# A nanobody against an FkbM family methyltransferase

Target, an FkbM family methyltransferase from the TACK group: MHWTIYEAFDYGEYKSLSVKDRVVVDVGAFVGDSAIYFALKGADKVIALEPHPEAYKEMLENIRLNKLENVIVPINAGLASRRGKICIERVDVERTIGTYHRPSSDGEIIALCLGELINKYGIDSNGALKLDCEGCEYDVILNDYAHVKLFDEIILECHSNVGGKPSELLKVLSRDYRCKIVKKHERTWTIHCVRK

Starting nanobody, numbered sequentially: QVQLVESGGGVVQAGGSLRLSCAASGSTSGIFKMAWYRQAPGNVRRLVAAIGVFSGVTNYEDSVRGRFTISRDNAENTVSLQMNSLKPEDTAIYYCNVIRLRRGRRRIYESWGQGTQVTVSS

Predicted structure:
């Protein structure tokens, strides 16, 4: 059974990112939907990070079903400004009234940094970066800009009131990039940046 | 929030069949795994079968493998459990379960149905 990810997901904002013949770092890959999209659009390699083990397992299956093992490198990790660990959490939702129970720990997973990914995979100045990791984009952009600026093109999804303000990210990125907001929905901003 | 509506439970003779159904509605974006659990009296709730929403990959508890089939209707966000060759030890409350992840987060949300009684008499 073959699942066609291109037809199953809305990739409107991701269309802005030019991925053909590039190495793409895909942070927050979920079940592999964005990574498969980038691979089908002609990326040479997609380094796909998803910290949650159950979503990561689904990503592996989706990559296999689409025969993209030679293009997509799946990694069960998060991203941070420096190597460390992040907590995985679980919330049980009370089914009768929709009340959220207090989060509990579901373990820890490694967070990698851009420097080690760039070195390990030989990512040159032609690389593309997708950041969708709710909060980690602030940490990475504000505290590890030296490695962020090595990418030719960036697309990020950021949330107001989670880790900072979108305007802070734009200020830093505008040093080296021409950025525009390609989507704004409630508290979520999608920002596309191309090197000047 | 996800709302889960289960149906199809009841009383059946050993060797018989039942089909459970569960429809997910509400905030269904990000659901990536659907499952059936069961709880017999005096026992903990245990996994019976699970299916990956995007992959279609299934898992079964050993005691039901070959007798139960989990399936999913993509168009309706509905998961079903076909239960054949039922045995008295299959008697339990059966619960629909979904796991949802908001993209980019480290937190999963697990939602449960109200449960439906299956009673297998000899």
């Amino acid at each position: 059974m073959h699942w066609t990810i291109y037809e199953a997901f809305d990739y409107g904002e991701y269309k802005s990112l030019s991925v053909k013949d590039r190495v793409v770092v895909d942070v927050g890959a979920f079940v592999g939907d964005s990574a498969i999209y980038f691979a089908l659009k002609g990326a040479d390699k997609v380094i796909a990070l998803e910290p949650h083990p159950e979503a990561y397992k689904e990503m592996l299956e989706n990559i296999r079903l689409n025969k993209l093992e030679n293009v997509i490198v799946p990694i069960n990790a998060g991203l941070a400004s420096r190597r460390g660990k992040i907590c995985i959490e679980r919330v049980d939702v009370e089914r009768t009234i929709g009340t959220y129970h207090r989060p509990s720990s579901d373990g820890e997973i490694i967070a990698l940094c851009l420097g080690e990914l760039i070195n390990k995979y030989g990512i040159d100045s032609n690389g593309a970066l997708k950041l969708d990791c709710e909060g980690c984009e602030y940490d990475v952009i504000l505290n590890d800009y030296a490695h962020v600026k090595l990418f030719d093109e960036i697309i990020l999804e950021c949330h107001s009131n989670v880790g900072g303000k979108p305007s802070e990210l734009l200020k830093v990125l505008s040093r080296d990039y021409r950025c525009k907001i390609v989507k704004k929905h409630e508290r979520t901003w999608t920002i596309h940046c191309v090197r000047k | 929030q996800v709302q889960l509506v289960e149906s199809g439970g009841g009383v059946v003779q050993a060797g018989g069949s039942l089909r459970l159904s569960c429809a997910a509605s509400g905030s269904t974006s990000g659901i990536f795994k659907m499952a059936w659990y069961r709880q017999a009296p005096g026992n903990v709730r245990r996994l019976v079968a699970a299916i990956g929403v995007f992959s279609g990959v299934t898992n079964y508890e050993d005691s039901v493998r070959g007798r139960f089939t989990i399936s999913r209707d993509n168009a309706e966000n509905t998961v079903s459990l076909q239960m054949n060759s039922l045995k008295p030890e299959d008697t339990a409350i059966y619960y629909c379960n979904v796991i949802r992840l908001r993209r980019g987060r480290r937190r999963i949300y697990e939602s449960w149905g109200q449960g439906t009684q299956v009673t297998v008499s000899s």

All structures and binding effects here are predicted by computation, not measured in a laboratory.

## The CDR3 tip and CDR2

Step 1. Is there any binding penalty from G104I?

Result: Yes, a predicted penalty. The binder's Gly104 grazes target Asp132, Cys133 and Glu134; isoleucine only brushes Glu134, and neighbouring binder arginines lose packing. A branched side chain may distort the loop. The starting design remains the template for further substitutions.

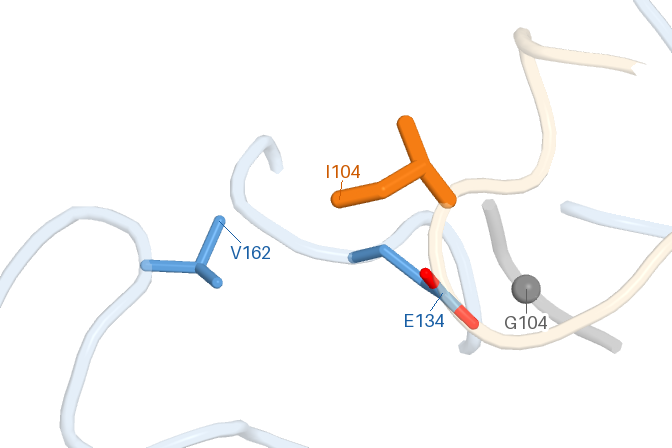
G104I near target Glu134 and Val162, with the old binder overlaid on the new pose (old side chain gray, new orange, target blue). Here and below, any dashes link polar atoms that lie close in one sampled model; the text follows the consensus of the predictions, so the two can differ.

Step 2. Any binding benefit from V57R+L101Y+G104N+R106T?

Result: None; it is a predicted liability. The binder shifts, with Arg57 pairing with target Glu58 and Tyr101 and Asn104 adding hydrogen bonds. Thr106 loses packing against target Ile86, Cys87 and Ile88. The new polar bonds may not repay the cost of displacing water.

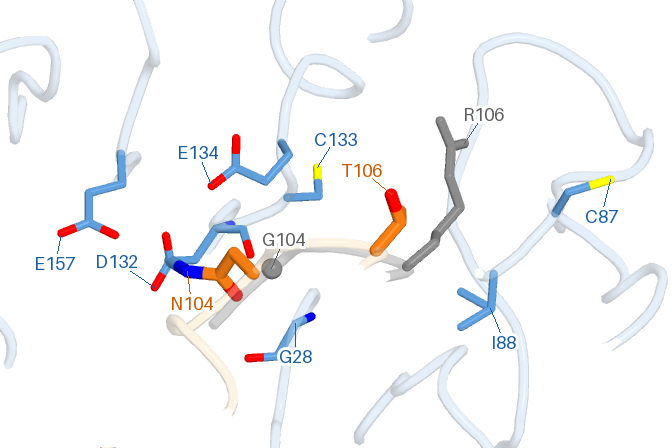
R106T and G104N near target Cys87, Ile88, Asp132 and Glu157.

Step 3. What does F54M+V57A+R107L+I108M mean for target engagement?

Result: Probably far weaker engagement, with no reliable pose. The template's Phe54 lies against target Phe9, Phe30 and Val31, and its Arg107 pairs with target Glu89. Losing that ring and charge may matter, though neither is tested alone.

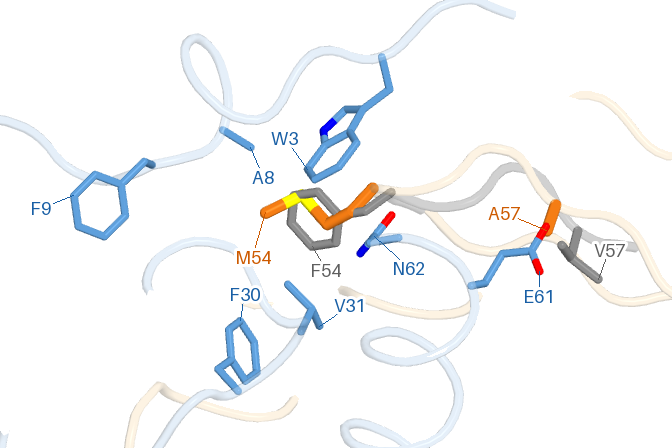
F54M and V57A near target Phe9, Phe30, Val31 and Glu61.

Step 4. Does V57I+G104S weaken or strengthen the binder's grip?

Result: It weakens the modelled grip. The binder shifts, taking residue 57 from target Glu61 to Asn66 and Lys67. Its Ser104 finds no lasting partner, and the flanking arginines lose packing, again suggesting that glycine suits this loop.

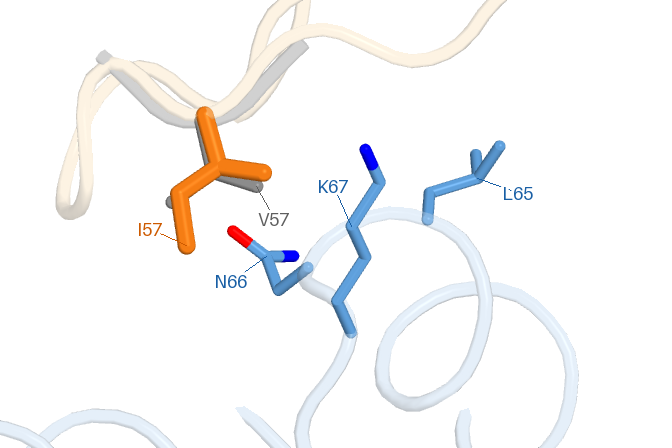
V57I near target Asn66 and Lys67, with the old binder overlaid on the new pose.

Step 5. Does S55T+R103A improve binding?

Result: No, predicted binding is much worse, and placement becomes uncertain. Alanine cannot reproduce the salt bridge from binder Arg103 to target Asp33. That is a plausible cause, but threonine may also disturb binder Ser55's hydrogen bond to target Glu58.

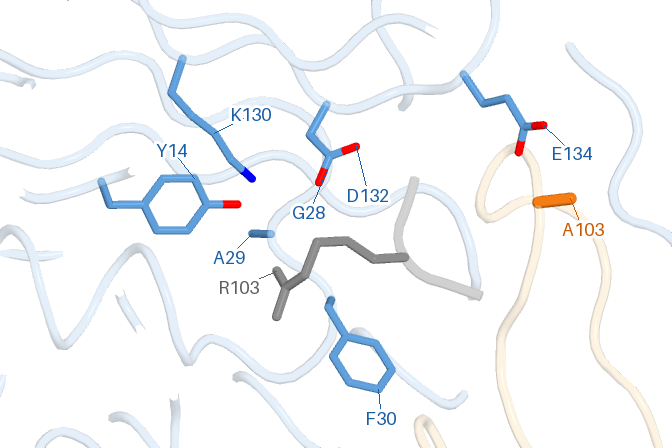
R103A, overlaid on the earlier pose, near target Phe30 and Asp132.

Step 6. How does G52A+R106H alter the interaction?

Result: The predicted interaction is enhanced, and this becomes the template. Binder His106 keeps the backbone bond to target Glu89 and rests against Pro51 and Ile86, giving up Cys87 and Ile88. Binder residue 52 still only skims target Glu58, so histidine seems the likelier contributor, though it is not isolated.

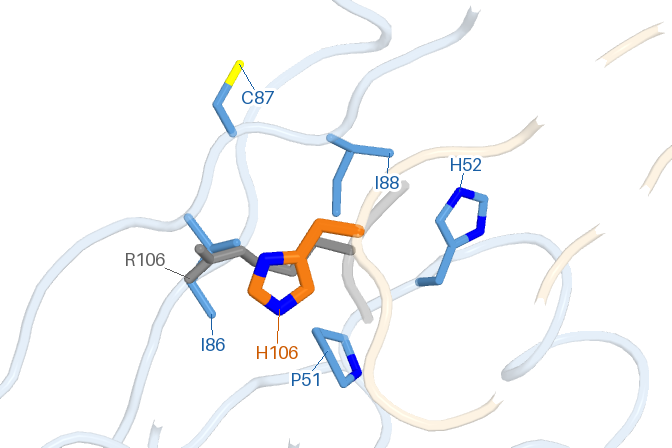
R106H near target Pro51, Ile86 and Ile88.

## Around target Phe30 and Glu89

Step 7. Does F32W+R103S+H106F+R107F carry a binding penalty?

Result: Yes, a large predicted penalty, with no dependable pose. The template's Arg103 pairs with target Asp33 and Asp132, and its Arg107 with Glu89. Removing both charges may leave these acids unpartnered, while the larger rings may fit poorly.

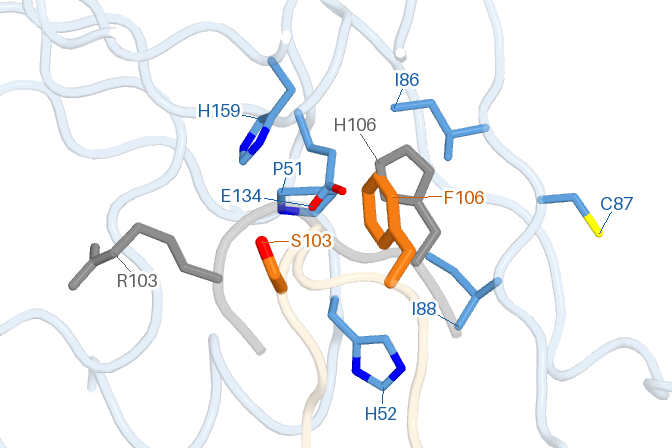
R103S and H106F, overlaid on the earlier pose, near target Pro51, Ile86 and Glu134.

Step 8. Is there a binding benefit from L101Y alone?

Result: None; it is a major predicted liability. Like leucine, binder Tyr101 contacts target Phe30, His52 and Ala55, and it adds a hydrogen bond to Glu50. However, binder Phe32 loses target Val31, and binder Gln1 loses its packing. The larger ring may push the partners apart elsewhere.

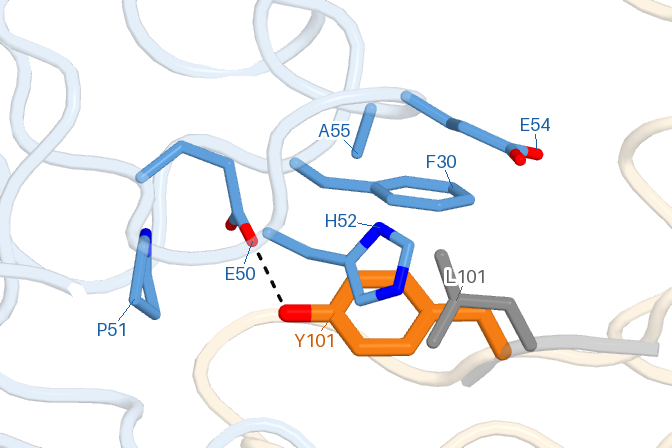
L101Y among target Phe30, Glu50, His52 and Ala55.

Step 9. What follows for target engagement from A52G+L101G+H106S+S111D?

Result: Probably stronger engagement, and this becomes the template. Binder Gly101 and Ser106 shed packing, but the backbone bond to target Glu89 survives, and binder Asp111 settles against target Val93. Elsewhere the binder gains contacts with target Ala8, Glu13 and Asn62 while losing some others. Smaller side chains may let it seat better, though no single substitution can be credited.

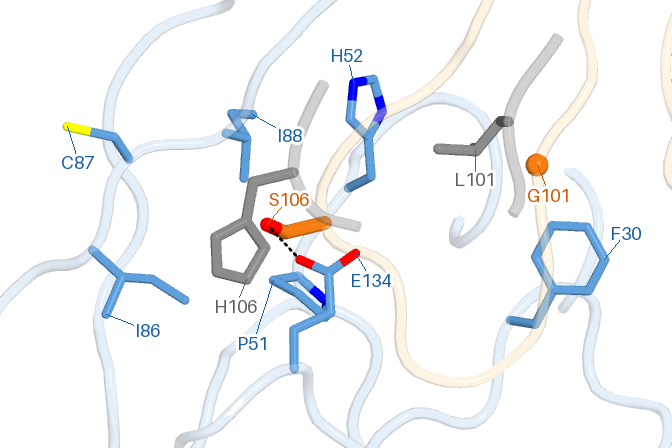
H106S and L101G near target Phe30, Pro51, His52 and Ile86.

Step 10. Does S55V+I99L+R100F+E110D tighten or loosen the grip?

Result: It greatly loosens the predicted grip, leaving no convincing pose. Valine lacks the hydroxyl that binder Ser55 offers target Glu58, and aspartate may fall short of target Arg90, which binder Glu110 reaches. Binder residues 99 and 100 hardly meet the target but could influence loop shape.

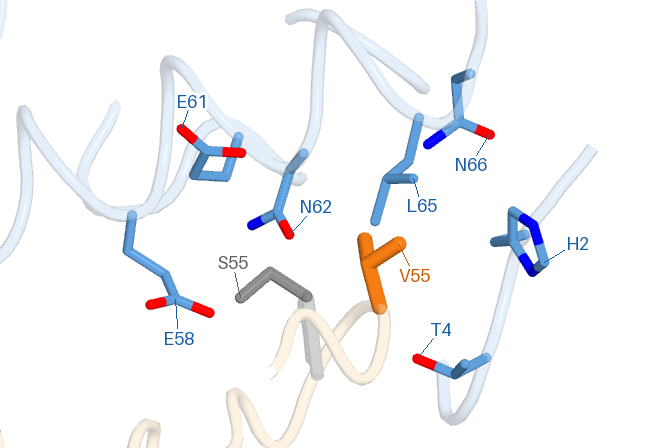
S55V near target Glu58, Glu61 and Asn62.

Step 11. Is binding improved by F32S+G101L+R103Q+R107S?

Result: No, it is predicted to be far worse, with no settled placement. The binder gives up Phe32, which covers target Phe30, Val31 and Ala55, and two arginines that pair with target Glu13, Asp33 and Glu89. Any of these losses could contribute.

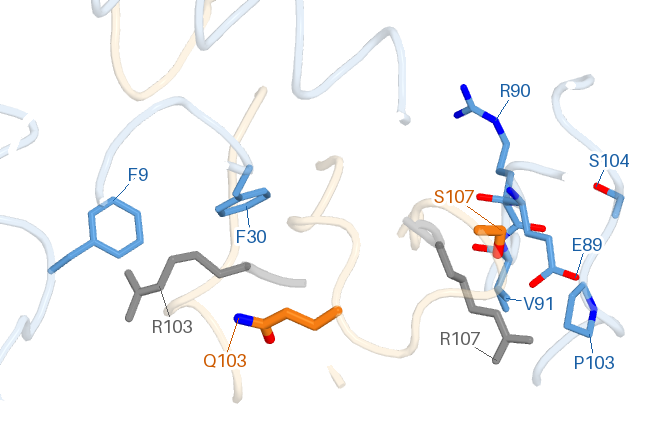
R103Q and R107S, overlaid on the earlier pose, near target Phe30, Glu89 and Val91.

Step 12. How does F32R+G104K change the interaction?

Result: The computed interaction is sharply diminished, and no trustworthy pose emerges. Acids lie near both positions, but arginine probably replaces binder Phe32's aromatic packing poorly, and lysine may strain the loop where binder Gly104 bonds to target Glu134's backbone.

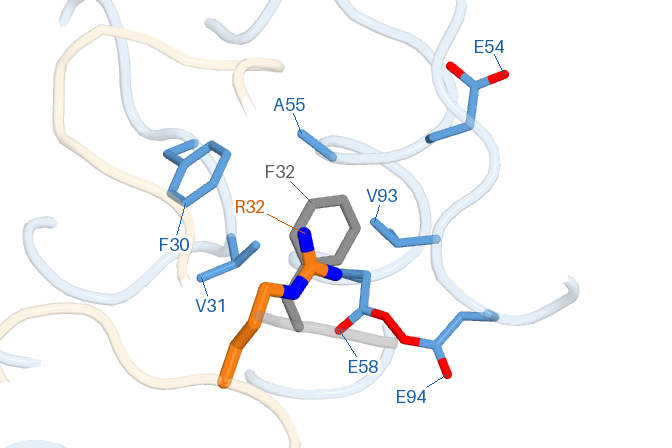
F32R near target Phe30, Val31, Glu54 and Glu58.

## Target Glu134 and the Arg90 to Val93 stretch

Step 13. Any binding penalty from R105S?

Result: None; it is a predicted bonus, and this becomes the template. Serine gives up a salt bridge to target Glu134 and makes only glancing contacts. Binder Arg102 now lies against Glu134, while binder Arg103 trades its bridge to target Glu13 for a hydrogen bond to Gly28's backbone. The smaller residue may allow a better loop arrangement.

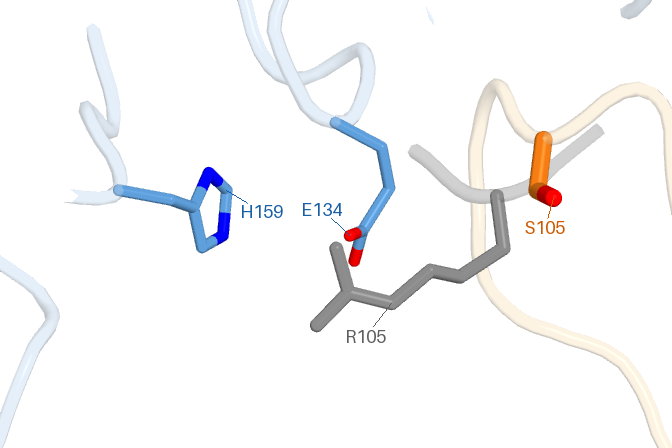
R105S near target Glu134 and His159.

Step 14. Does Y109H bring any binding benefit?

Result: No predicted benefit, and no harm. Binder His109 keeps tyrosine's contact with target Val91 but loses Val93, suggesting that the latter contact adds little. The template keeps tyrosine.

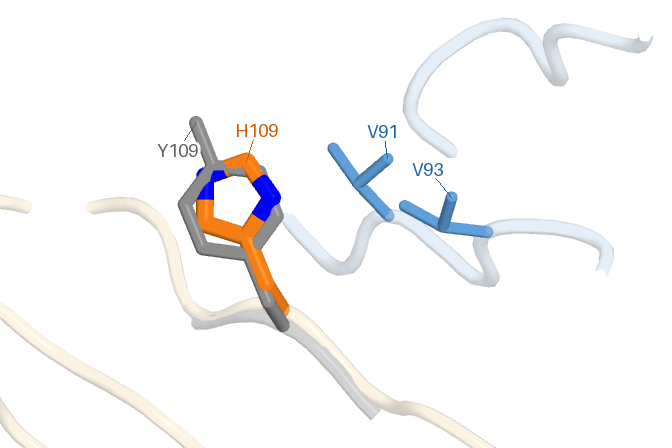
Y109H beside target Val91 and Val93.

Step 15. What is the consequence of F54W+R100W+G101A+E110S for engagement?

Result: Probably weaker engagement, so the template stands. Binder Trp54 keeps target Val31 but leaves Ile5, Ala8 and Phe9 for Trp3 and Asp33. Binder Ser110 retains its backbone bonds, but the salt bridge to target Arg90 becomes a hydrogen bond. Either change could be costly; binder Trp100 and Ala101 make little or no contact.

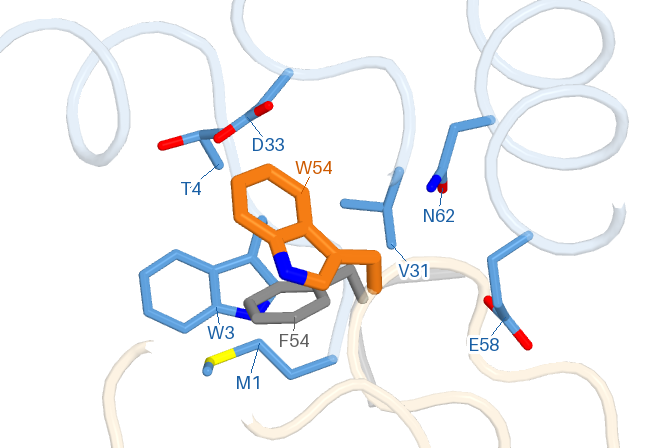
F54W near target Trp3, Val31 and Asp33.

## The whole interface

The best design is the template from step 13, carrying L101G+R105S+R106S+S111D. It has a confidently modelled interface and is predicted to bind far better than the start.

Final sequence: QVQLVESGGGVVQAGGSLRLSCAASGSTSGIFKMAWYRQAPGNVRRLVAAIGVFSGVTNYEDSVRGRFTISRDNAENTVSLQMNSLKPEDTAIYYCNVIRGRRGSSRIYEDWGQGTQVTVSS

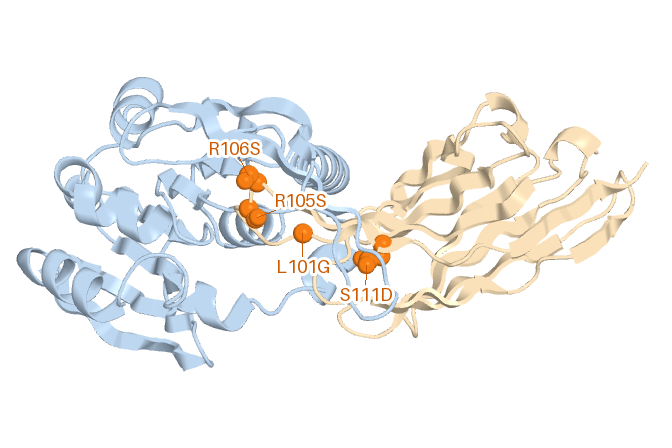
The final complex, target pale blue and binder pale orange, with side chains that differ from the start as orange spheres.

The predictions favor a CDR3 whose residues 106, 108 and 110 bond backbone to backbone with target Glu89, Val91 and Val93. Matching charges support it: binder Arg103 with target Asp33 and Asp132, Arg107 with Glu89, and Glu110 with Arg90. They also favor keeping binder Phe32 and Phe54 on the hydrophobic surface around target Phe9, Phe30 and Val31, and binder Ser55 beside target Glu58, although the evidence for all these comes from combined substitutions.

Small residues are favored at binder positions 101, 104 and 105, while 109 accepts tyrosine or histidine. The predictions argue against tyrosine at 101, replacing Gly104 or removing Arg103's charge, and against assuming that an added hydrogen bond means a better fit.